Designing a minibinder against a YbjN domain protein

The target was a YbjN domain-containing protein from the Terrabacteria group, possibly one domain of a longer chain. Its site was a patch of strands and neighboring loops, where hydrophobic side chains lay among charged ones. An 83-residue minibinder faced it with its first two helices.

Target sequence: MAAPTAISQDRIAATLKSMGVQYFREDSGEVRTAFPSLMVFFEVAEGGFKATARWLGIIEGDDIEALRLRCNEINRTMPLVRVHPVRREDDAVVLIDAPFFSNEGFTDEQVRAMLDYYFSAIHHVVNLLREALPDTSELLSTSGPKTFTTEANTEANAEANQED

Starting binder: SERTRNWRVFLRLAKYIAKNLDQATAIRILFALYDLLQEDPDKFSKIVRKYAGDEDPSEISDETLEKIIEALLEFIEEHKEQQ

Modelled complex:
Amino acid sequence: MAAPTAISQDRIAATLKSMGVQYFREDSGEVRTAFPSLMVFFEVAEGGFKATARWLGIIEGDDIEALRLRCNEINRTMPLVRVHPVRREDDAVVLIDAPFFSNEGFTDEQVRAMLDYYFSAIHHVVNLLREALPDTSELLSTSGPKTFTTEANTEANAEANQED
Amino acid sequence: SERTRNWRVFLRLAKYIAKNLDQATAIRILFALYDLLQEDPDKFSKIVRKYAGDEDPSEISDETLEKIIEALLEFIEEHKEQQ
Repeated sequence: MAAPTAISQDRIAATLKSMGVQYFREDSGEVRTAFPSLMVFFEVAEGGFKATARWLGIIEGDDIEALRLRCNEINRTMPLVRVHPVRREDDAVVLIDAPFFSNEGFTDEQVRAMLDYYFSAIHHVVNLLREALPDTSELLSTSGPKTFTTEANTEANAEANQED
Repeated sequence: SERTRNWRVFLRLAKYIAKNLDQATAIRILFALYDLLQEDPDKFSKIVRKYAGDEDPSEISDETLEKIIEALLEFIEEHKEQQ
């Protein structure tokens, strides 16, 4: 097993490629990826990296307080990831981040495990938020109610491109 | 609000892009449109309204979405930063 080494955007990209995850490299070299309800950004710093996901929900009005309360509940139970309701002028956004730091760096197996865990965790958080705020996530297609057999209802509102 | 409308349009564009382009290209375009929306929401809105007017985002036709995508990408290419 190879010794741990420093993380980099190149290593994140190589790991995503090995996982079969499509990604985009910004001109700056920053790696980005996306899932149907999540946009994911990677920030590399000395000693590690931070993954941040933005949930593609619409949170306004009274839903902002409900979001805040649910995020507090999730944060008490989820290891490593933090869910942040970020209030804006008239709405809120949800960020889900996790820092991964080690002075000794990471092996390739460790990077893969951290990314795999992070991706699983952010999808789980989205499912929890959809349960608490079903009306605010009507445009998110991958987080339907608990089962893959309930694929139709929510996205039909916005883009009945599935027509008959 | 205009911010909420812009976000709903962005989600329509994202869904259209995901359906019609390969995944790697879709992700690249998705992030380009997202960055424009964050950095210059007024310009995003102006371009959207040029083609969709005040139409409800959920009712914007695929043909109009294509025109909006093309116009947004053309703007991004023309104003590509100093890189």

Nothing here was measured: the structures were predicted, and every statement about binding was inferred from them. Each step edited the baseline, meaning the best design so far, and was compared with it.

The first step changed K to E at position 19, in the binder's first helix, where the lysine had no steady contact with the target. The edit was predicted to be beneficial and entered the baseline. E19 only grazed the target's T142, too little to explain the gain.

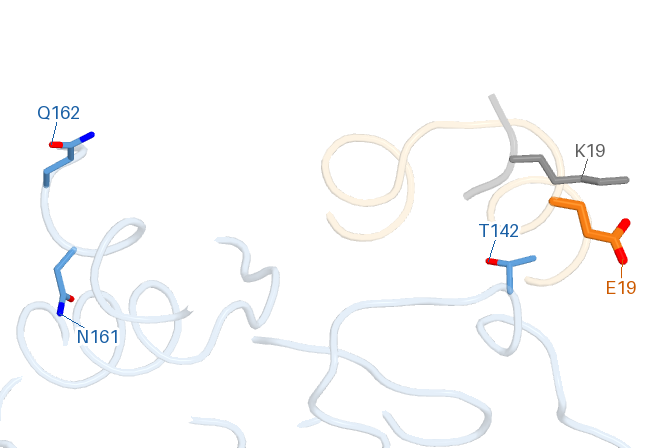
K to E at position 19 with target T142, N161 and Q162, showing the old side chain in gray, the new in orange and the target's residues in blue. These views use one predicted model apiece and draw its polar contacts as dashes; some don't hold up in repeat predictions, and the text doesn't count them.

Next came S to A at position 58, a binder loop residue with no lasting hold on the target. This was predicted to be neutral, and the baseline stood. Alanine made no steady contact either, which suggested that the position mattered little to the interface.

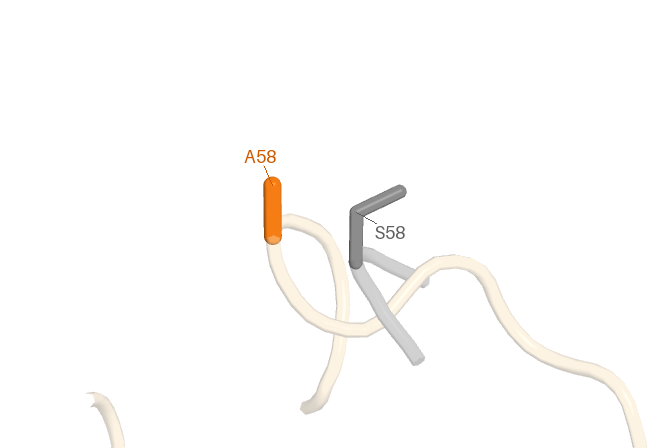
S to A at position 58, with no target residue near enough to draw.

Step three changed L to I at position 30, in the second helix, where leucine rested against the target's M39. The calculation strongly disfavored it, so leucine stayed. Isoleucine still reached M39, leaving the contacts a poor guide to the loss. Its branch close to the backbone may have suited the helix or the local packing less well.

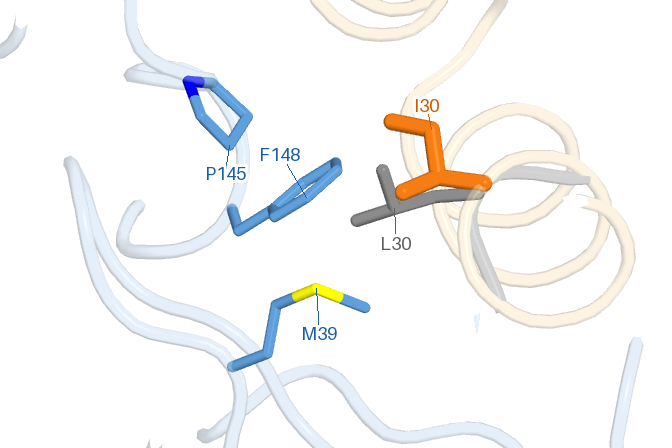
L to I at position 30 with target M39, P145 and F148, the old binder laid onto the new pose.

One residue along, F became I at position 31. The phenylalanine had nestled among the target's strand residues F24, R32, T33, M39 and F41. The variant was expected to be a much weaker binder and was dropped. It could not be placed on the target with confidence, perhaps because a smaller, branched side chain could not cover the same surface as a flat ring.

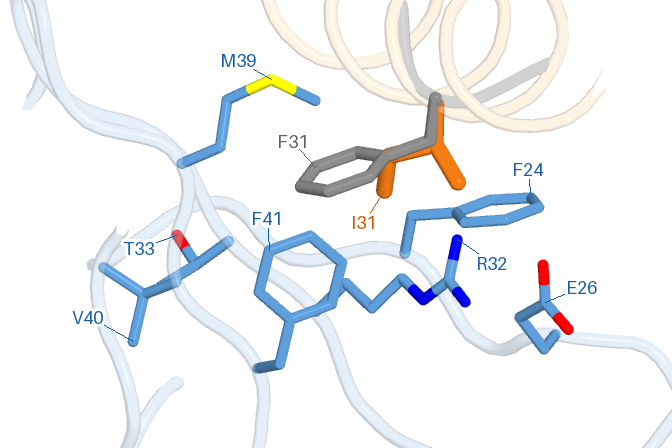
F to I at position 31, laid onto the earlier design's pose, with target F24, R32, T33, M39 and F41 among the residues drawn.

Step five changed R to E at position 8, in the first helix. Arginine had leaned on the target's I58 and formed a salt bridge with its E60. Reversing the charge was predicted to weaken binding sharply, and the edit was discarded. No reliable pose emerged, but trading attraction to E60 for repulsion was a plausible cause.

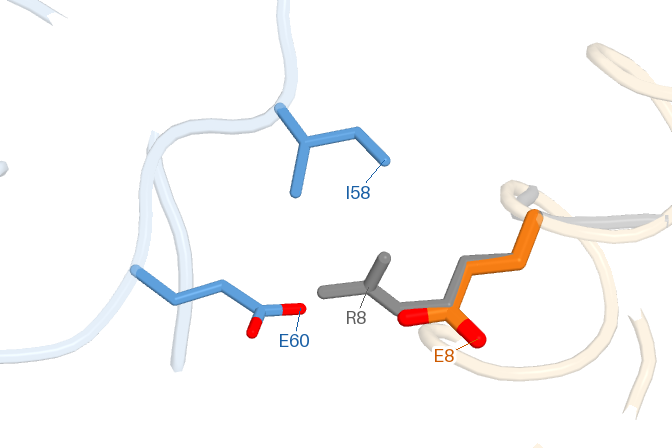
R to E at position 8 with target I58 and E60, the variant laid onto the earlier design's pose.

The same arginine, with its contacts to target I58 and E60, was then edited from R to S at position 8. This was predicted to be strongly deleterious, and arginine remained. Serine had no steady contact with the target. Since an uncharged replacement also fared badly, the position probably needed reach and positive charge, beyond simply avoiding repulsion.

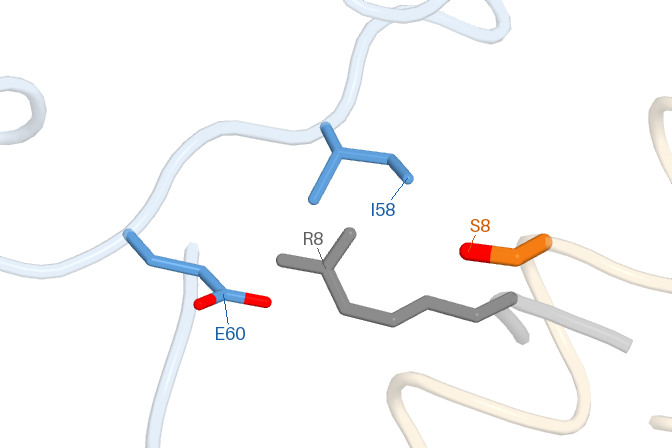
R to S at position 8 with target I58 and E60.

Step seven changed F to L at position 31, again replacing the ring that lay among target F24, R32, T33, M39 and F41. It was heavily disfavored by the calculation and was not kept. As with isoleucine, the pose was uncertain. Hydrophobicity alone seemed insufficient here, and the ring's size and shape were the likely requirement.

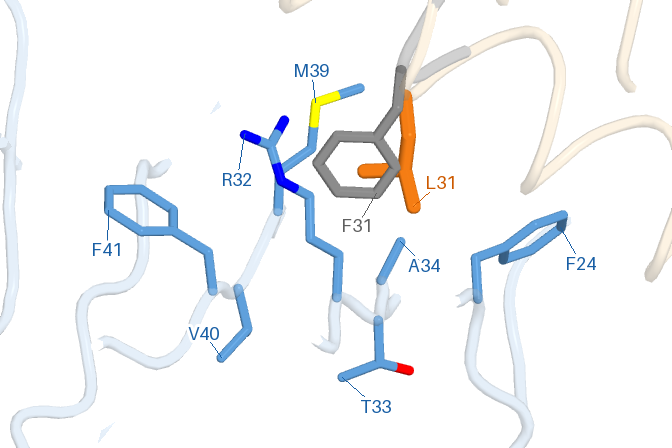
F to L at position 31, with target F24, R32, T33, M39 and F41 among the residues drawn.

Back in the first helix, K became A at position 15, where lysine had made no consistent target contact. This edit was predicted to strengthen binding and joined the baseline. A15 settled against the target's G144, while binder R12 picked up target S143 and binder A14 picked up target P145. A small side chain probably let this stretch of the target lie closer to the helix.

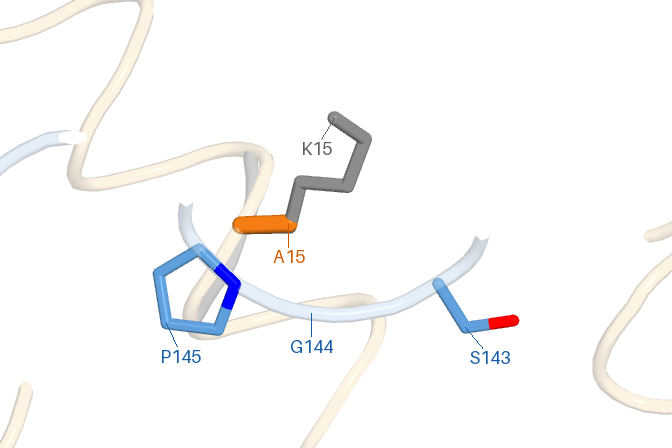
K to A at position 15 with target S143, G144 and P145, the old binder laid onto the new pose.

Step nine changed L to A at position 11, a first-helix residue touching target L56, I58, L140, S143 and G144. The predicted effect was neutral, so the baseline kept leucine. Alanine merely brushed target L56, L139 and L140, but binder K-free neighbors R8 and F10 gained contacts with target L139 and L56, respectively. That repacking may have compensated, a reminder that a well-surrounded residue need not be essential.

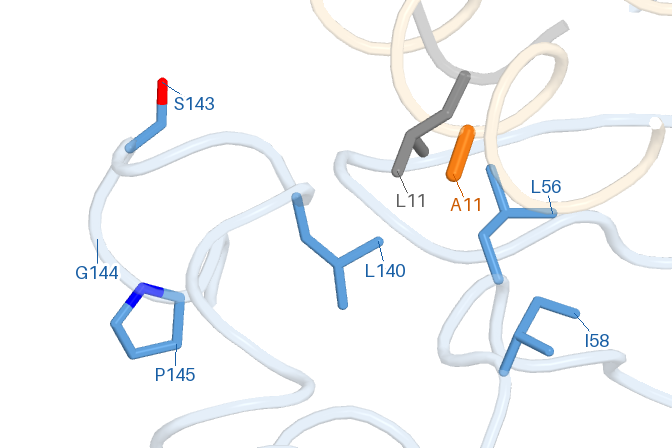
L to A at position 11, with target L56, I58, L140 and S143 among the residues drawn.

Step ten combined L to I at position 11 with A to Q at position 15. Leucine had touched target L56, I58, L140, S143 and G144, and alanine had touched G144. The pair was expected to give a weaker binder and was set aside. I11 retained only target L56 and I58, Q15 packed against target L139 and hydrogen-bonded to its backbone, and binder A14 lost target P145. The close fit around the target's G144 may have been disturbed, though neither edit could be blamed alone.

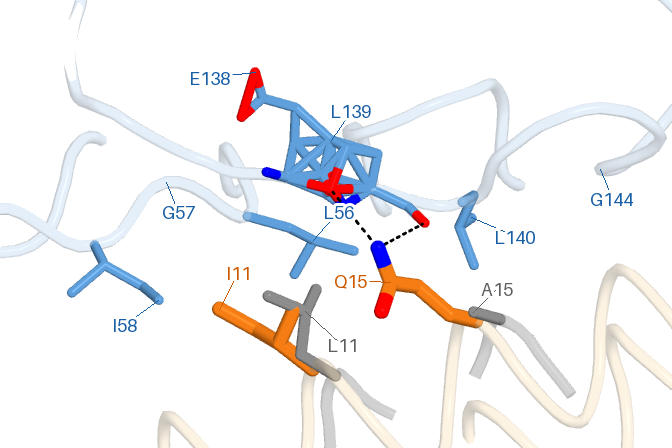
L to I at position 11 and A to Q at position 15, with target L56, I58, L139 and G144 among the residues drawn.

At the binder's C-terminus, Q became I at position 83, replacing a residue with no steady target contact. The edit was predicted to be deleterious and was not carried forward. Isoleucine found no partner either. Binder R12 and A14 lost target S143 and P145, but the contacts did not reveal why an edit at the tail would cause that.

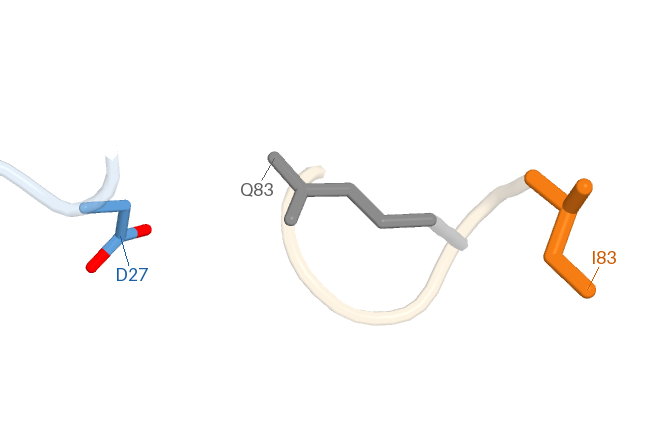
Q to I at position 83 with target D27.

Step twelve changed A to Y at position 15, where the methyl group sat against target G144. A large weakening of binding was predicted, so alanine stayed. Tyrosine lay on target S143 instead, while binder A14 lost target P145 and binder L30 lost target F148. Its bulk likely displaced this part of the target, consistent with alanine's earlier advantage over lysine.

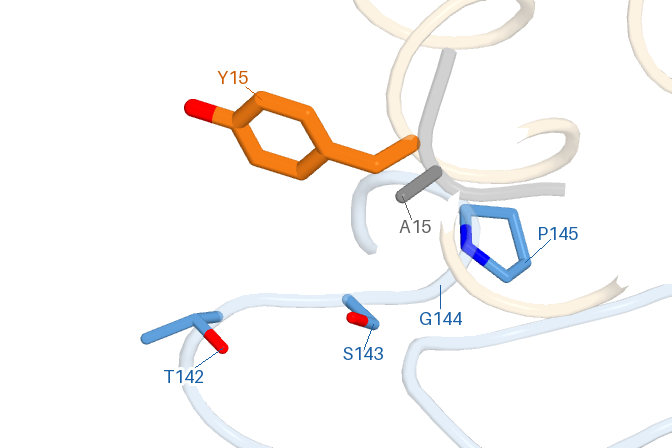
A to Y at position 15 with target T142, S143, G144 and P145.

Step thirteen paired W to D at position 7 with R to K at position 8. Tryptophan had packed against target R54, L56 and I58 and hydrogen-bonded to the L56 backbone, while arginine held target I58 and E60. The calculation favored the pair, which became part of the baseline. D7 formed salt bridges with target R54 and R88 and still touched I58, despite lying near the like-charged D91. K8 preserved both of arginine's contacts. Better charge matching was a plausible explanation, but neither edit was tested separately.

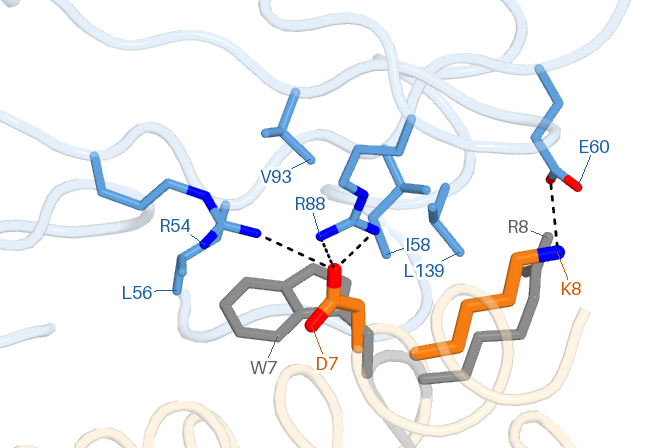
W to D at position 7 and R to K at position 8, with target R54, I58, E60 and R88 among the residues drawn.

In the second helix, I then became F at position 27, where isoleucine touched target Q22, F148 and T149. The variant was expected to bind about as well, and the baseline was unchanged. The ring kept target Q22 and F148, added Y23, T33 and A34, and gave up T149. The position apparently had room for either hydrophobic shape, with no clear reward for the broader contact.

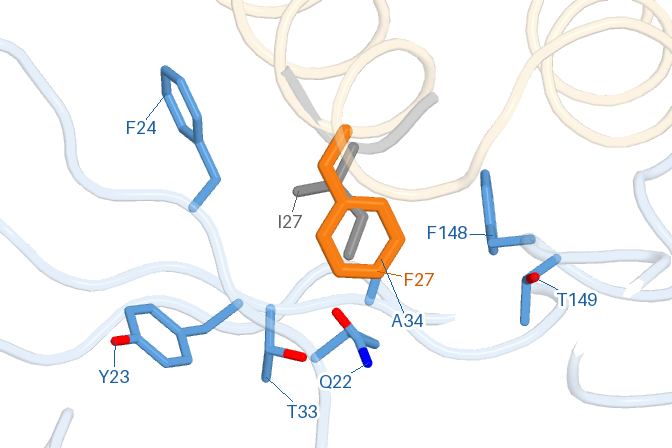
I to F at position 27, with target Q22, Y23, T33, A34 and F148 among the residues drawn.

Step fifteen changed Y to A at position 34, also in the second helix. Tyrosine had packed against target M39, F41 and R54 and hydrogen-bonded to R54. Its removal was predicted to weaken binding, so it was retained. Alanine reached only M39, and binder F31 lost target F41 too. The tyrosine probably supplied both packing and a polar link, while supporting the neighboring ring.

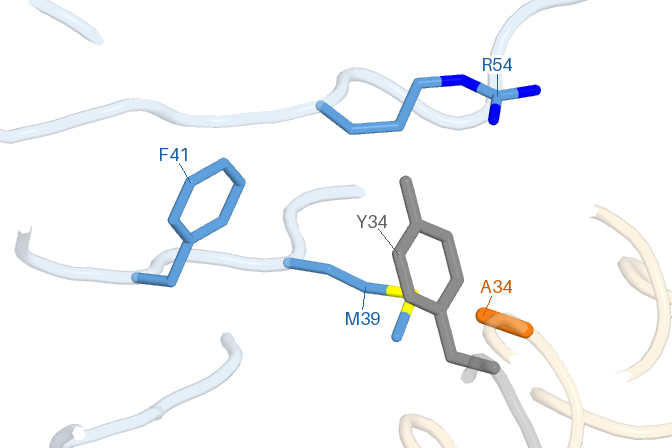
Y to A at position 34 with target M39, F41 and R54.

Step sixteen combined D to P at position 7 with F to L at position 10. Aspartate had touched target I58 and formed salt bridges with R54 and R88, and phenylalanine had rested on target M39 and L56. Together the edits were predicted to be strongly deleterious, and both were discarded. P7 kept only I58, and L10 had no steady target contact. Lost salt bridges, lost packing and proline's tendency to disrupt helices could each have contributed.

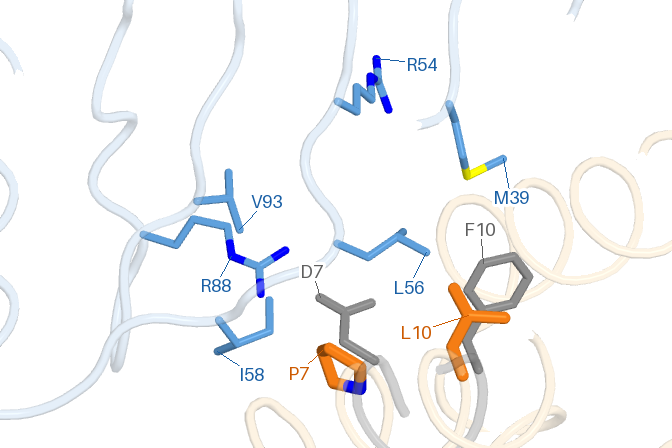
D to P at position 7 and F to L at position 10, with target M39, R54, L56 and R88 among the residues drawn.

The best design was therefore the one from step thirteen, carrying W to D at position 7, R to K at position 8, K to A at position 15 and K to E at position 19. It was expected to be a much stronger binder than the start, and its interface was predicted with confidence.

Final binder: SERTRNDKVFLRLAAYIAENLDQATAIRILFALYDLLQEDPDKFSKIVRKYAGDEDPSEISDETLEKIIEALLEFIEEHKEQQ

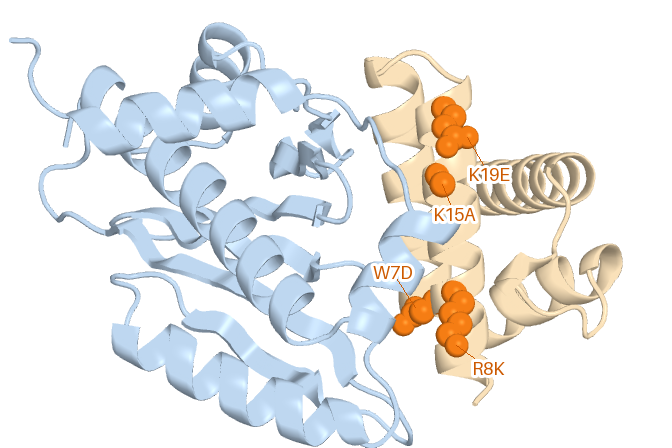
The whole final complex, with the target in pale blue, the binder in pale orange and the side chains that differ from the start as orange spheres.

For this target, the predictions favored a second helix with phenylalanine at position 31, tyrosine at 34 and leucine at 30, all gathered around target M39. On the first helix, they favored a long, positive side chain at position 8 facing target E60, and a small one at 15 beside target G144 and P145. Aspartate at 7, facing target R54 and R88, was favored together with lysine at 8, and glutamate at 19 helped for unclear reasons. Phenylalanine at 10 packed against target M39 and L56, though its role was never isolated. Positions 11 and 27 tolerated alanine and phenylalanine, respectively. The predictions argued against isoleucine at 30 or 83, aliphatic replacements at 31, alanine at 34, a short or acidic residue at 8, bulk at 15, and proline at 7 combined with leucine at 10.